# Recognizing the helices and loops of a thioesterase family protein

A protein surface that mixes hydrocarbon, charged groups and exposed backbone poses a double problem: a partner must fit its nonpolar patches while making up for the water stripped from its polar ones. The target here, a thioesterase family protein from Gammaproteobacteria, presented such a surface to a helical minibinder of 63 residues.

Target sequence: MPETALFTAFTEVKPEWIDFNGHMNMGYYLVAFDHIATDQFYNSMNIGIAHKQALGMTTFTLGANIDFIREVLAGDTLRLTSQLADYDHKRLHYIHRMYHADKGYLAATNECLGMYIDLETRRSASFNDEQMARFEQELERGKQVPLAEEFGRKLGIRR

Starting binder: MDFEELNKKQRLVEKLVKKAKKKLSKEKLERLAQILDRLASDPDLTADELEKFGEEVIKELEQ

Modelled complex:
Amino acid sequence: MPETALFTAFTEVKPEWIDFNGHMNMGYYLVAFDHIATDQFYNSMNIGIAHKQALGMTTFTLGANIDFIREVLAGDTLRLTSQLADYDHKRLHYIHRMYHADKGYLAATNECLGMYIDLETRRSASFNDEQMARFEQELERGKQVPLAEEFGRKLGIRR
Amino acid sequence: MDFEELNKKQRLVEKLVKKAKKKLSKEKLERLAQILDRLASDPDLTADELEKFGEEVIKELEQ
Repeated sequence: MPETALFTAFTEVKPEWIDFNGHMNMGYYLVAFDHIATDQFYNSMNIGIAHKQALGMTTFTLGANIDFIREVLAGDTLRLTSQLADYDHKRLHYIHRMYHADKGYLAATNECLGMYIDLETRRSASFNDEQMARFEQELERGKQVPLAEEFGRKLGIRR
Repeated sequence: MDFEELNKKQRLVEKLVKKAKKKLSKEKLERLAQILDRLASDPDLTADELEKFGEEVIKELEQ
């Protein structure tokens, strides 16, 4: 099934993201994943900044993996896709893919686990029914797209 | 999208929701939140335009 079913955002690699080797700095991959992919994906799923502010909630990222596959350069257009892999009453598990938009190759992936937090109590909180329904729609939207081979990967030296 | 512009939009969204909490029912506040999160994600909308439209939506929902 085509990956075009997934939530998609675009950005451009800025000159200030480039390290002394002429390649996108490792830290800026995560900045792009977080600010372009995660924030916009959350906005689309009724857990954006306005929703969280209205409900007195926040989100913590409990953990993240990032895999670097191929470099990208200043001026490249990046196509970022987002796939919800799983959710429960207080957690979201998802993966972003970063593609070079024009050349089509996969440059990086970012697997994330998020948790919903009540700002007043500072403890985990439950998503409401409207949010849970939206997550189910998102899960269904991407269910025919295989998870990236990087999903769940542990770091290690292969022997 | 420019990270500085994105941050500015997010701060405006937070301010608008705080203002609206004093004026709107829970149902209307959630409708406002859906609208604002969509607007904040629009790369063609400036922060000034977001603020202006957000204020108009709040007034409309108050009725």

All structures and outcomes were computed, and none was measured at the bench. Each mutant of the binder was compared with the baseline, the best design up to that point.

## The two binder helices and the target's Ile49 to Leu55 stretch

The first mutant was Gln10Asp/Lys21Arg. Gln10 had hydrogen-bonded to target Asp39 and touched Ile49, while Lys21 had bonded to the backbone of target Gln53 and lain against Ala54. With these edits in place, the binder was predicted to bind worse. No reliable pose emerged, although repulsion between Asp10 and target Asp39 may have contributed.

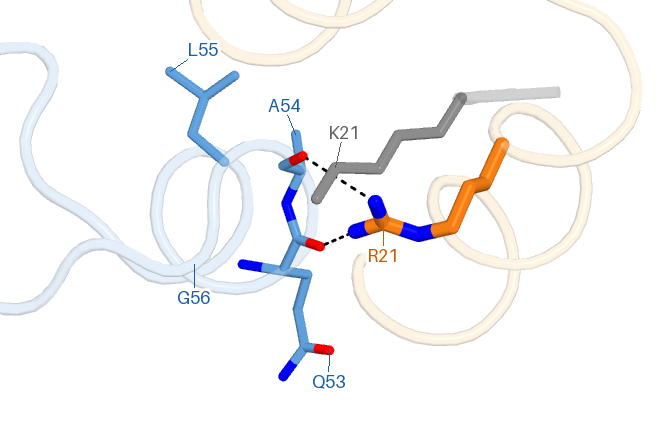
Lys21Arg beside target Gln53 and Ala54, with the old side chain gray, the new one orange and target residues blue. Here and below, any dashes link polar atoms that lie close in one sampled model; the text follows the consensus of the predictions, so the two can differ.

Val13Leu/Glu14Asp/Leu29Gly altered a valine resting on target Ile49 and Ala50, a glutamate grazing target Ile49 and Gln53, and a leucine against target Ala54. These edits were expected to weaken binding. The binder could not be placed with confidence; glycine, which removes packing and destabilizes helices, was one suspect.

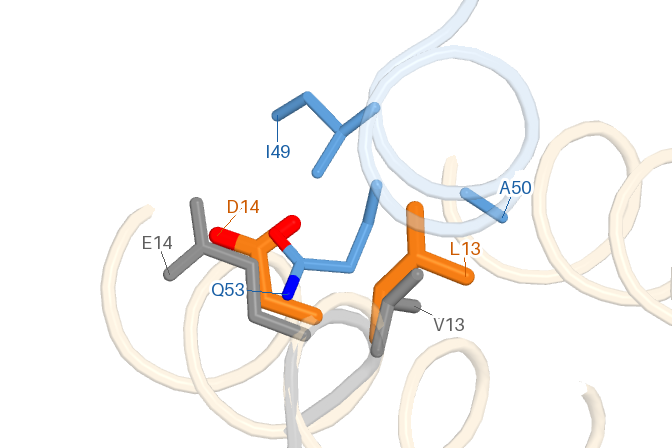
Val13Leu/Glu14Asp overlaid on the earlier pose, near target Ile49, Ala50 and Gln53.

Val17Leu enlarged a side chain lying among target Ala50, Gln53 and Ala54. The computed consequence for complex formation was a loss. With the pose uncertain, a poor fit of leucine's outward fork could only be inferred.

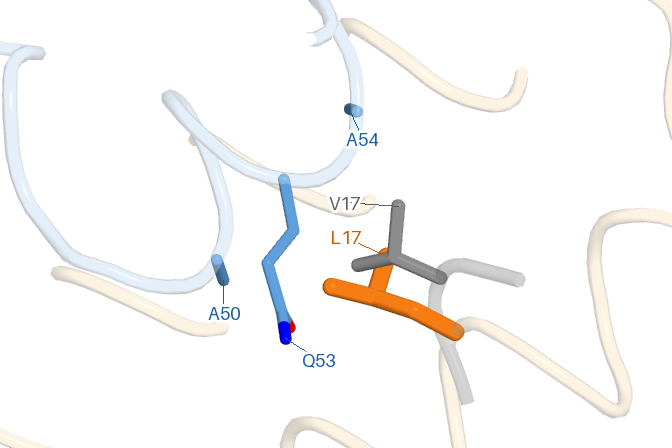
Val17Leu with target Ala50, Gln53 and Ala54.

Gln10Ile/Gln34Asp/Asp37Thr revisited Gln10 and replaced Gln34, which touched target His51. It also removed Asp37, which contacted target Asn43, Gly48 and Ala50 and hydrogen-bonded to the His51 side chain and the backbone of Ile49, Ala50 and His51. This mutant was predicted to bind far worse. It gave no dependable structure, and the three effects could not be separated.

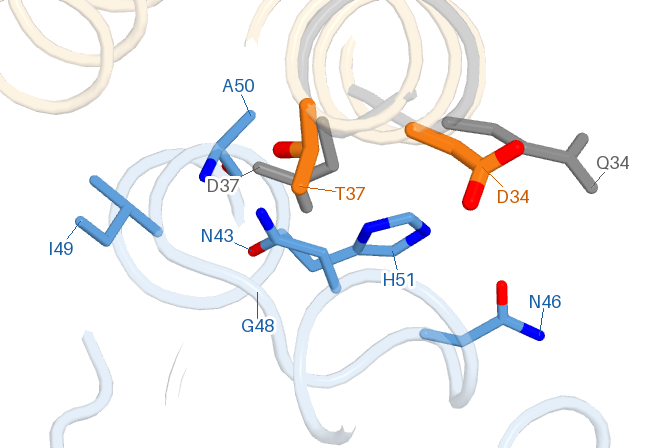
Gln34Asp/Asp37Thr overlaid on the earlier pose, near target Asn46 and Gly48 to His51.

Gln10Glu/Glu30Ile/Ser41Ala changed Gln10 together with Glu30, which lay on target Leu55 near the like-charged Glu130, and Ser41, which hydrogen-bonded to target Asn43. Binding was expected to be weaker, and the pose was unresolved. Any relief of repulsion at position 30 may have been outweighed by a new acid facing target Asp39 or by the missing hydroxyl.

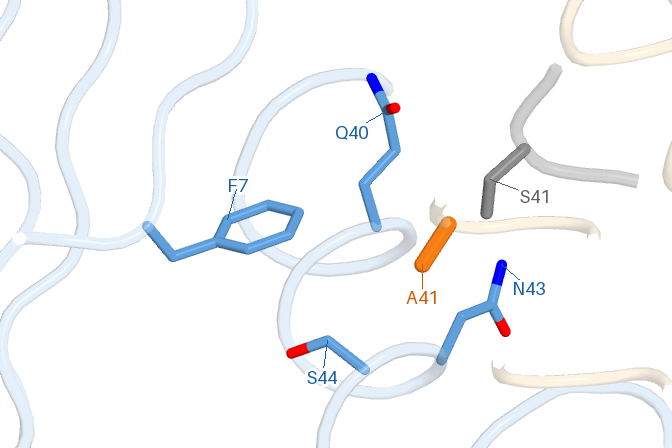
Ser41Ala with target Phe7, Asn43 and Ser44.

Asp37Thr alone replaced the carboxylate that held the target backbone. The modelled result was a large loss, with no trustworthy pose. Target Ile49 to His51 begin a helix, where backbone NH groups lack partners and favor a negative charge. Neutral threonine probably could not cap them as aspartate did.

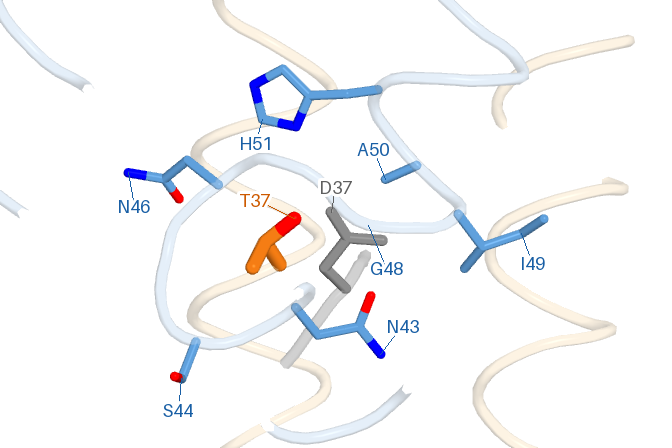
Asp37Thr with target Asn43 and Gly48 to His51.

Leu36Lys changed a residue that only brushed target Ala50. With lysine there, the binder was predicted to bind far worse and found no settled placement. So slight a contact did not explain this; the leucine may have supported the binder's own core, where a charge would be costly.

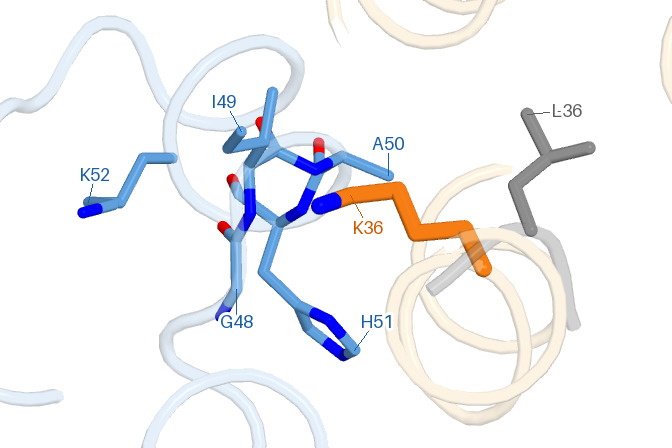
Leu36Lys overlaid on the earlier pose, near target Ile49, Ala50 and His51.

Val17Ile returned to the valine on target Ala50, Gln53 and Ala54. This edit was expected to make binding far tighter, and it entered the baseline. Ile17 lay against target Gln53 and Ala54. Since leucine had fared worse, the benefit probably came from adding bulk while keeping valine's branch near the backbone. Elsewhere, binder Met1 paired with the backbone of target Phe10, binder Gln34 reached target Asn46, and binder Asp37 bonded to the backbone of target Gly48, while some contacts with target His51 disappeared.

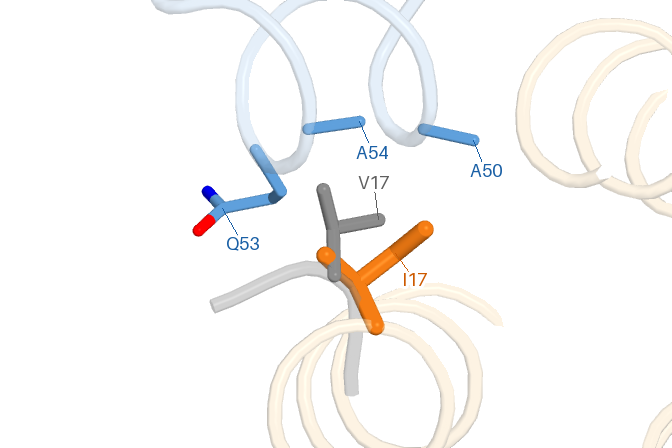
Val17Ile with target Ala50, Gln53 and Ala54.

## The aromatic patch and the polar rim

Phe3Ile/Leu6Ala/Ser41Ala shortened three side chains. Phe3 had nestled among target Trp17, Val31, His35 and Ile36, Leu6 had been near target His35, and Ser41 had met target Phe7, Asn43 and Ser44. The computed effect on complex formation was a large loss. Ile3 kept only target Trp17 and Ile36, Ala6 scarcely reached the surface, and Ala41 lost target Phe7. Thinner packing probably outweighed a new salt bridge from binder Asp2 to target Lys14.

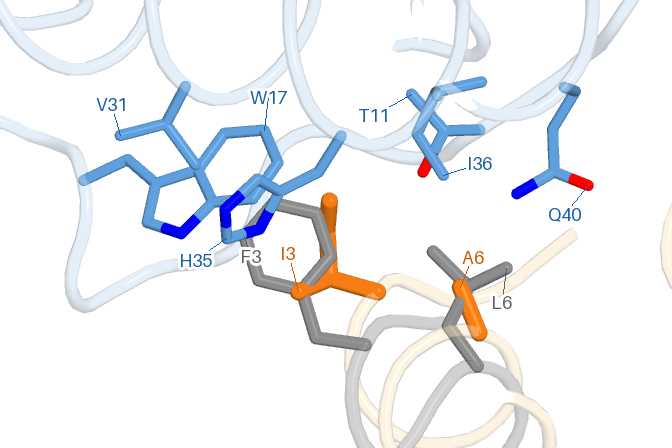
Phe3Ile/Leu6Ala with target Trp17, Val31, His35 and Ile36.

Val13Ile/Ala40Asn enlarged the valine on target Ile49 and Ala50 and an alanine just within reach of target Gln40 and Asn43. The binder was predicted to bind better, and both edits were kept. Ile13 retained its partners and Asn40 settled against target Asn43, so either might have filled spare room.

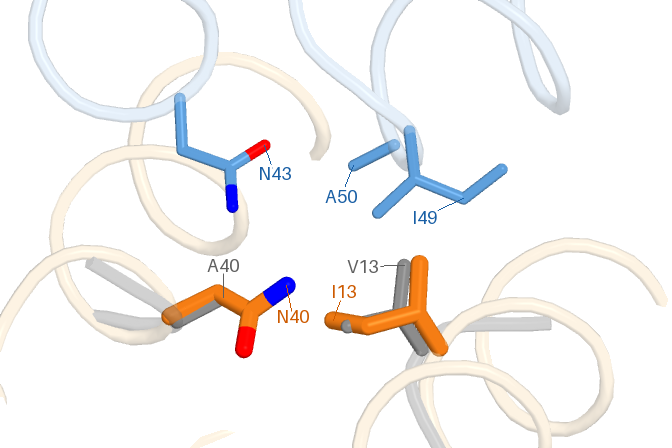
Val13Ile/Ala40Asn with target Asn43, Ile49 and Ala50.

Phe3Ile/Leu6Ala again replaced the ring in the target's Trp17 patch and a leucine that now only skimmed target His35, Ile36 and Gln40. The pair was expected to weaken binding. Ile3 lost target Val31 and His35, and Ala6 made no lasting contact, suggesting that this packing mattered even with Ser41 intact.

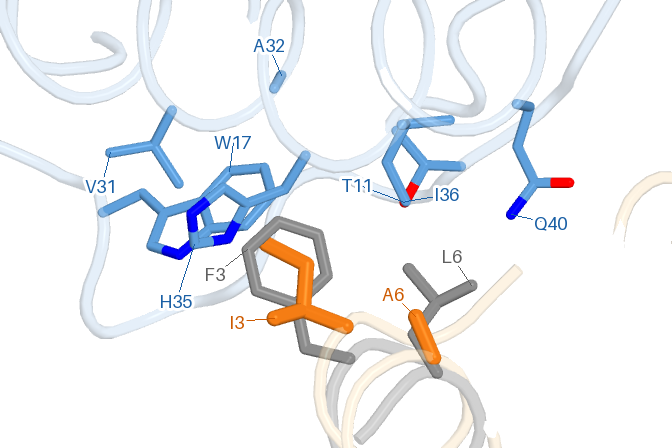
Phe3Ile/Leu6Ala beside target Trp17, Val31, His35 and Ile36.

In Gln10Thr/Arg38Gln/Pro43Glu, only Arg38 had a steady partner in the baseline, target Asn46. The modelled consequence was a gain, and all three edits were carried forward. Thr10 met target Ile49, Gln38 hydrogen-bonded to target Asn46 and the Ser44 backbone, and Glu43 lay over target Ala9 and Phe10, bonding to the latter's backbone. Each added contacts, so none could take sole credit.

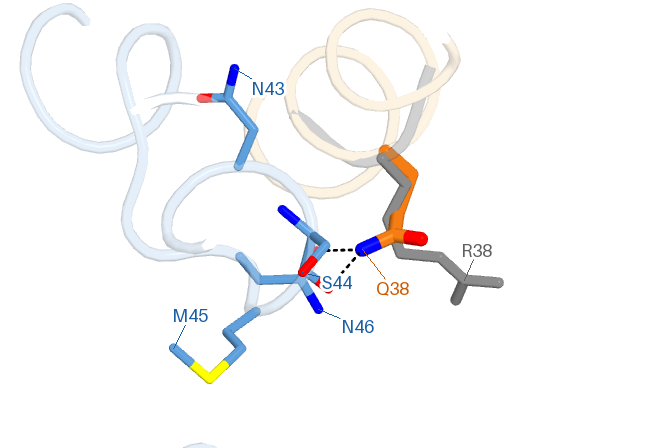
Arg38Gln with target Ser44 and Asn46.

Thr10Asp/Ser41Ala replaced the threonine on target Ile49 and the serine on target Asn43 and Ser44. With both in place, the binder was predicted to bind far worse. The contacts persisted and offered no explanation, though an acid at position 10 may again have been repelled by target Asp39.

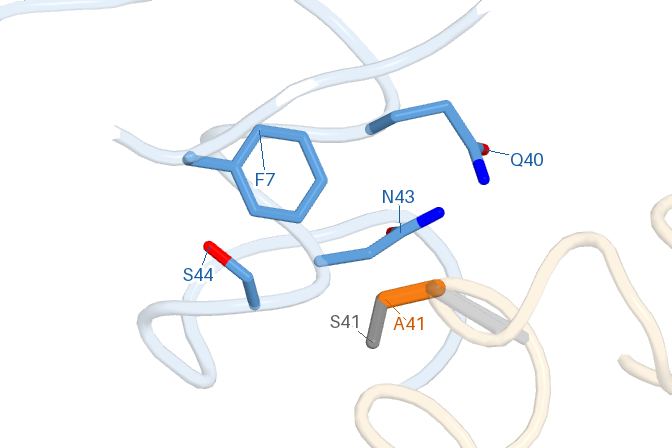
Ser41Ala beside target Phe7, Asn43 and Ser44.

Lys21Glu/Glu30Tyr/Ser41His changed the lysine bonded to the target's Gln53 backbone, the glutamate on target Leu55 and the same serine. These edits were expected to make binding far weaker. No convincing pose remained. Glutamate cannot donate lysine's hydrogen bond, and either new ring might have crowded the interface.

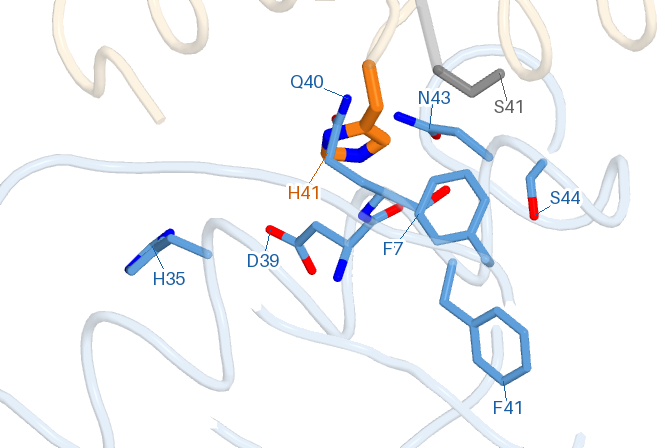
Ser41His overlaid on the earlier pose, near target Phe7, Gln40, Asn43 and Ser44.

Phe3Ile by itself removed the ring from target Trp17, Val31, His35 and Ile36. The computed outcome was a large loss. The binder adopted a different pose, with Ile3 against target Phe10, which suggested that the broad aromatic ring helped to fix its orientation.

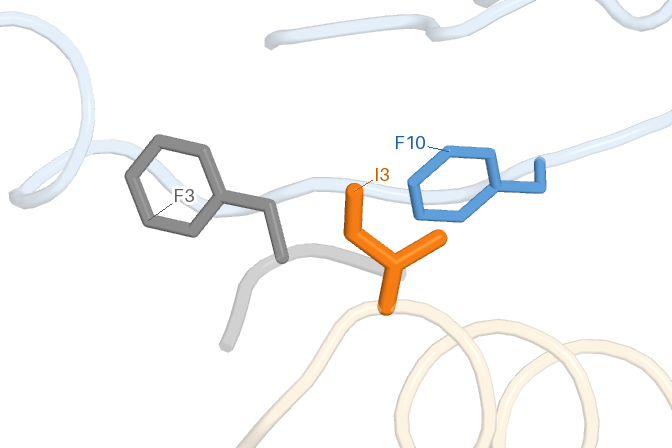
Phe3Ile near target Phe10, with the old binder overlaid on the new pose.

## The Glu130 flank, the strand and the helix end

Glu14Met/Glu30Thr/Gln34Leu replaced the glutamates on target Gln53 and Leu55, and a glutamine that touched target Asn46 and hydrogen-bonded to Glu130. This binder was predicted to bind far worse. Met14 still met target Gln53, but Thr30 hardly reached target Leu55, and Leu34 kept target Asn46 without the bond to Glu130. Both losses may have contributed.

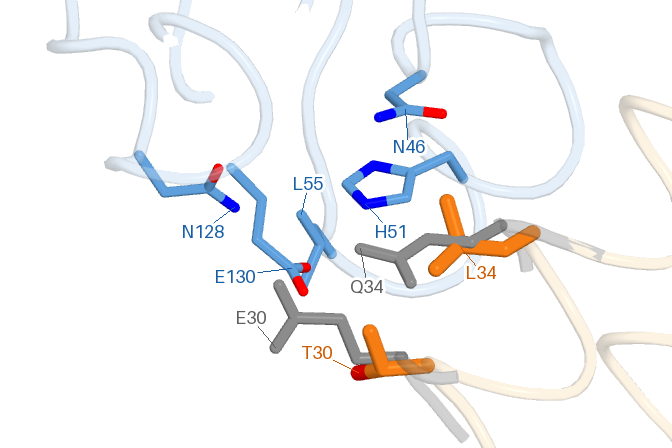
Glu30Thr/Gln34Leu with target Asn46, Leu55 and Glu130.

Phe3Ile/Gln34Arg/Ser41Ala altered the partners of the target's Trp17 patch, its Asn46 and Glu130, and its Asn43 and Ser44. Weaker binding was expected. Ile3 lost target Val31, Arg34 formed a salt bridge with target Glu130, and Ala41 kept the serine's neighbors. The penalty was smaller than for Phe3Ile alone, perhaps because the salt bridge partly compensated.

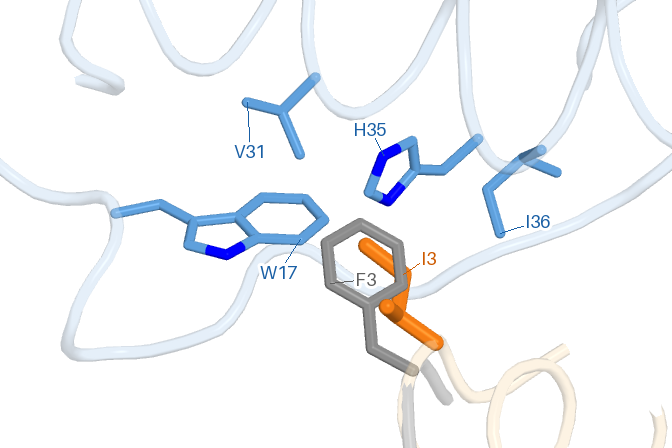
Phe3Ile with target Trp17, Val31, His35 and Ile36.

Asp2Ser/Glu43Gln/Val57Ala changed an aspartate grazing target Lys14, the glutamate on target Ala9 and Phe10, and a valine without a stable target contact. The predicted consequence was a gain, and this mutant became the baseline. Gln43 preserved the packing and backbone bond, while Ser2 and Ala57 had no regular partners on the target. The contacts did not account for the improvement.

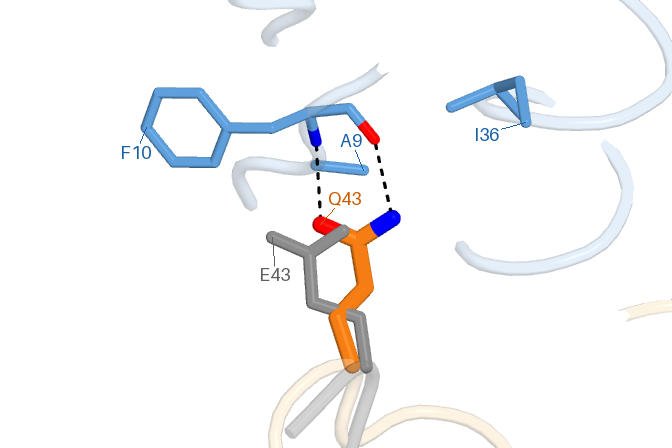
Glu43Gln with target Ala9, Phe10 and Ile36.

Phe3Leu/Asp37Leu replaced both the ring in the Trp17 patch of the target and the carboxylate bonded to its Gly48 to His51 backbone. With these leucines, the binder was predicted to bind far worse and had no well-defined pose. Leucine's side chain cannot accept hydrogen bonds, so the cap was presumably lost, although the missing ring may also have mattered.

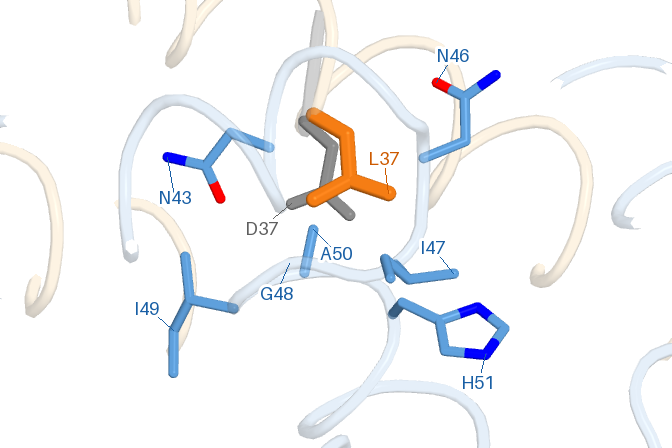
Asp37Leu overlaid on the earlier pose, near target Asn43 and Gly48 to His51.

## The interface as a whole

The best design carried Asp2Ser/Gln10Thr/Val13Ile/Val17Ile/Arg38Gln/Ala40Asn/Pro43Gln/Val57Ala. Its interface was modelled with confidence, and it was predicted to bind far better than the starting binder.

Final binder: MSFEELNKKTRLIEKLIKKAKKKLSKEKLERLAQILDQLNSDQDLTADELEKFGEEAIKELEQ

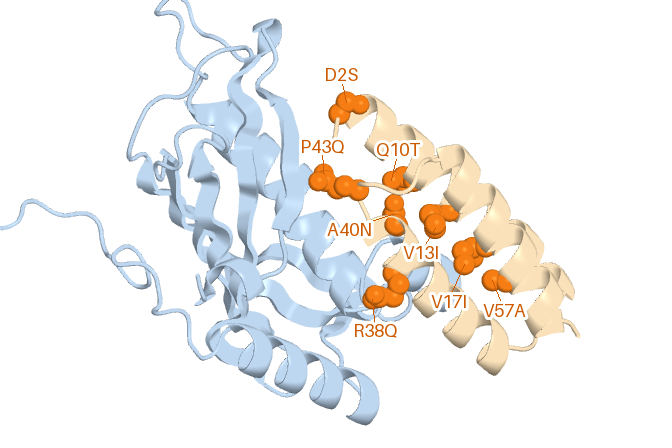
The final complex, with the target pale blue, the binder pale orange and side chains that differ from the start as orange spheres.

The predictions favored two anchors on the binder: aspartate at position 37, facing the target backbone from Gly48 to His51, and phenylalanine at 3, against target Trp17, Val31, His35 and Ile36. Along the target helix from Ile49 to Ala54 they favored side chains branched near the backbone, most clearly Ile17, with Ile13 and Thr10 supported only in combination with other edits. Around the rim, the preferred designs offered hydrogen bonds from Lys21, Gln34, Gln38 and Gln43, often to target backbone, and retained a small serine at 41.

The predictions disfavored threonine at 37, isoleucine at 3, leucine at 17 and lysine in place of the nonpolar Leu36, each as a single edit. Less certainly, because the edits came in groups, they argued against an acid at 10, glycine at 29, and replacing Lys21, Glu30 or Ser41.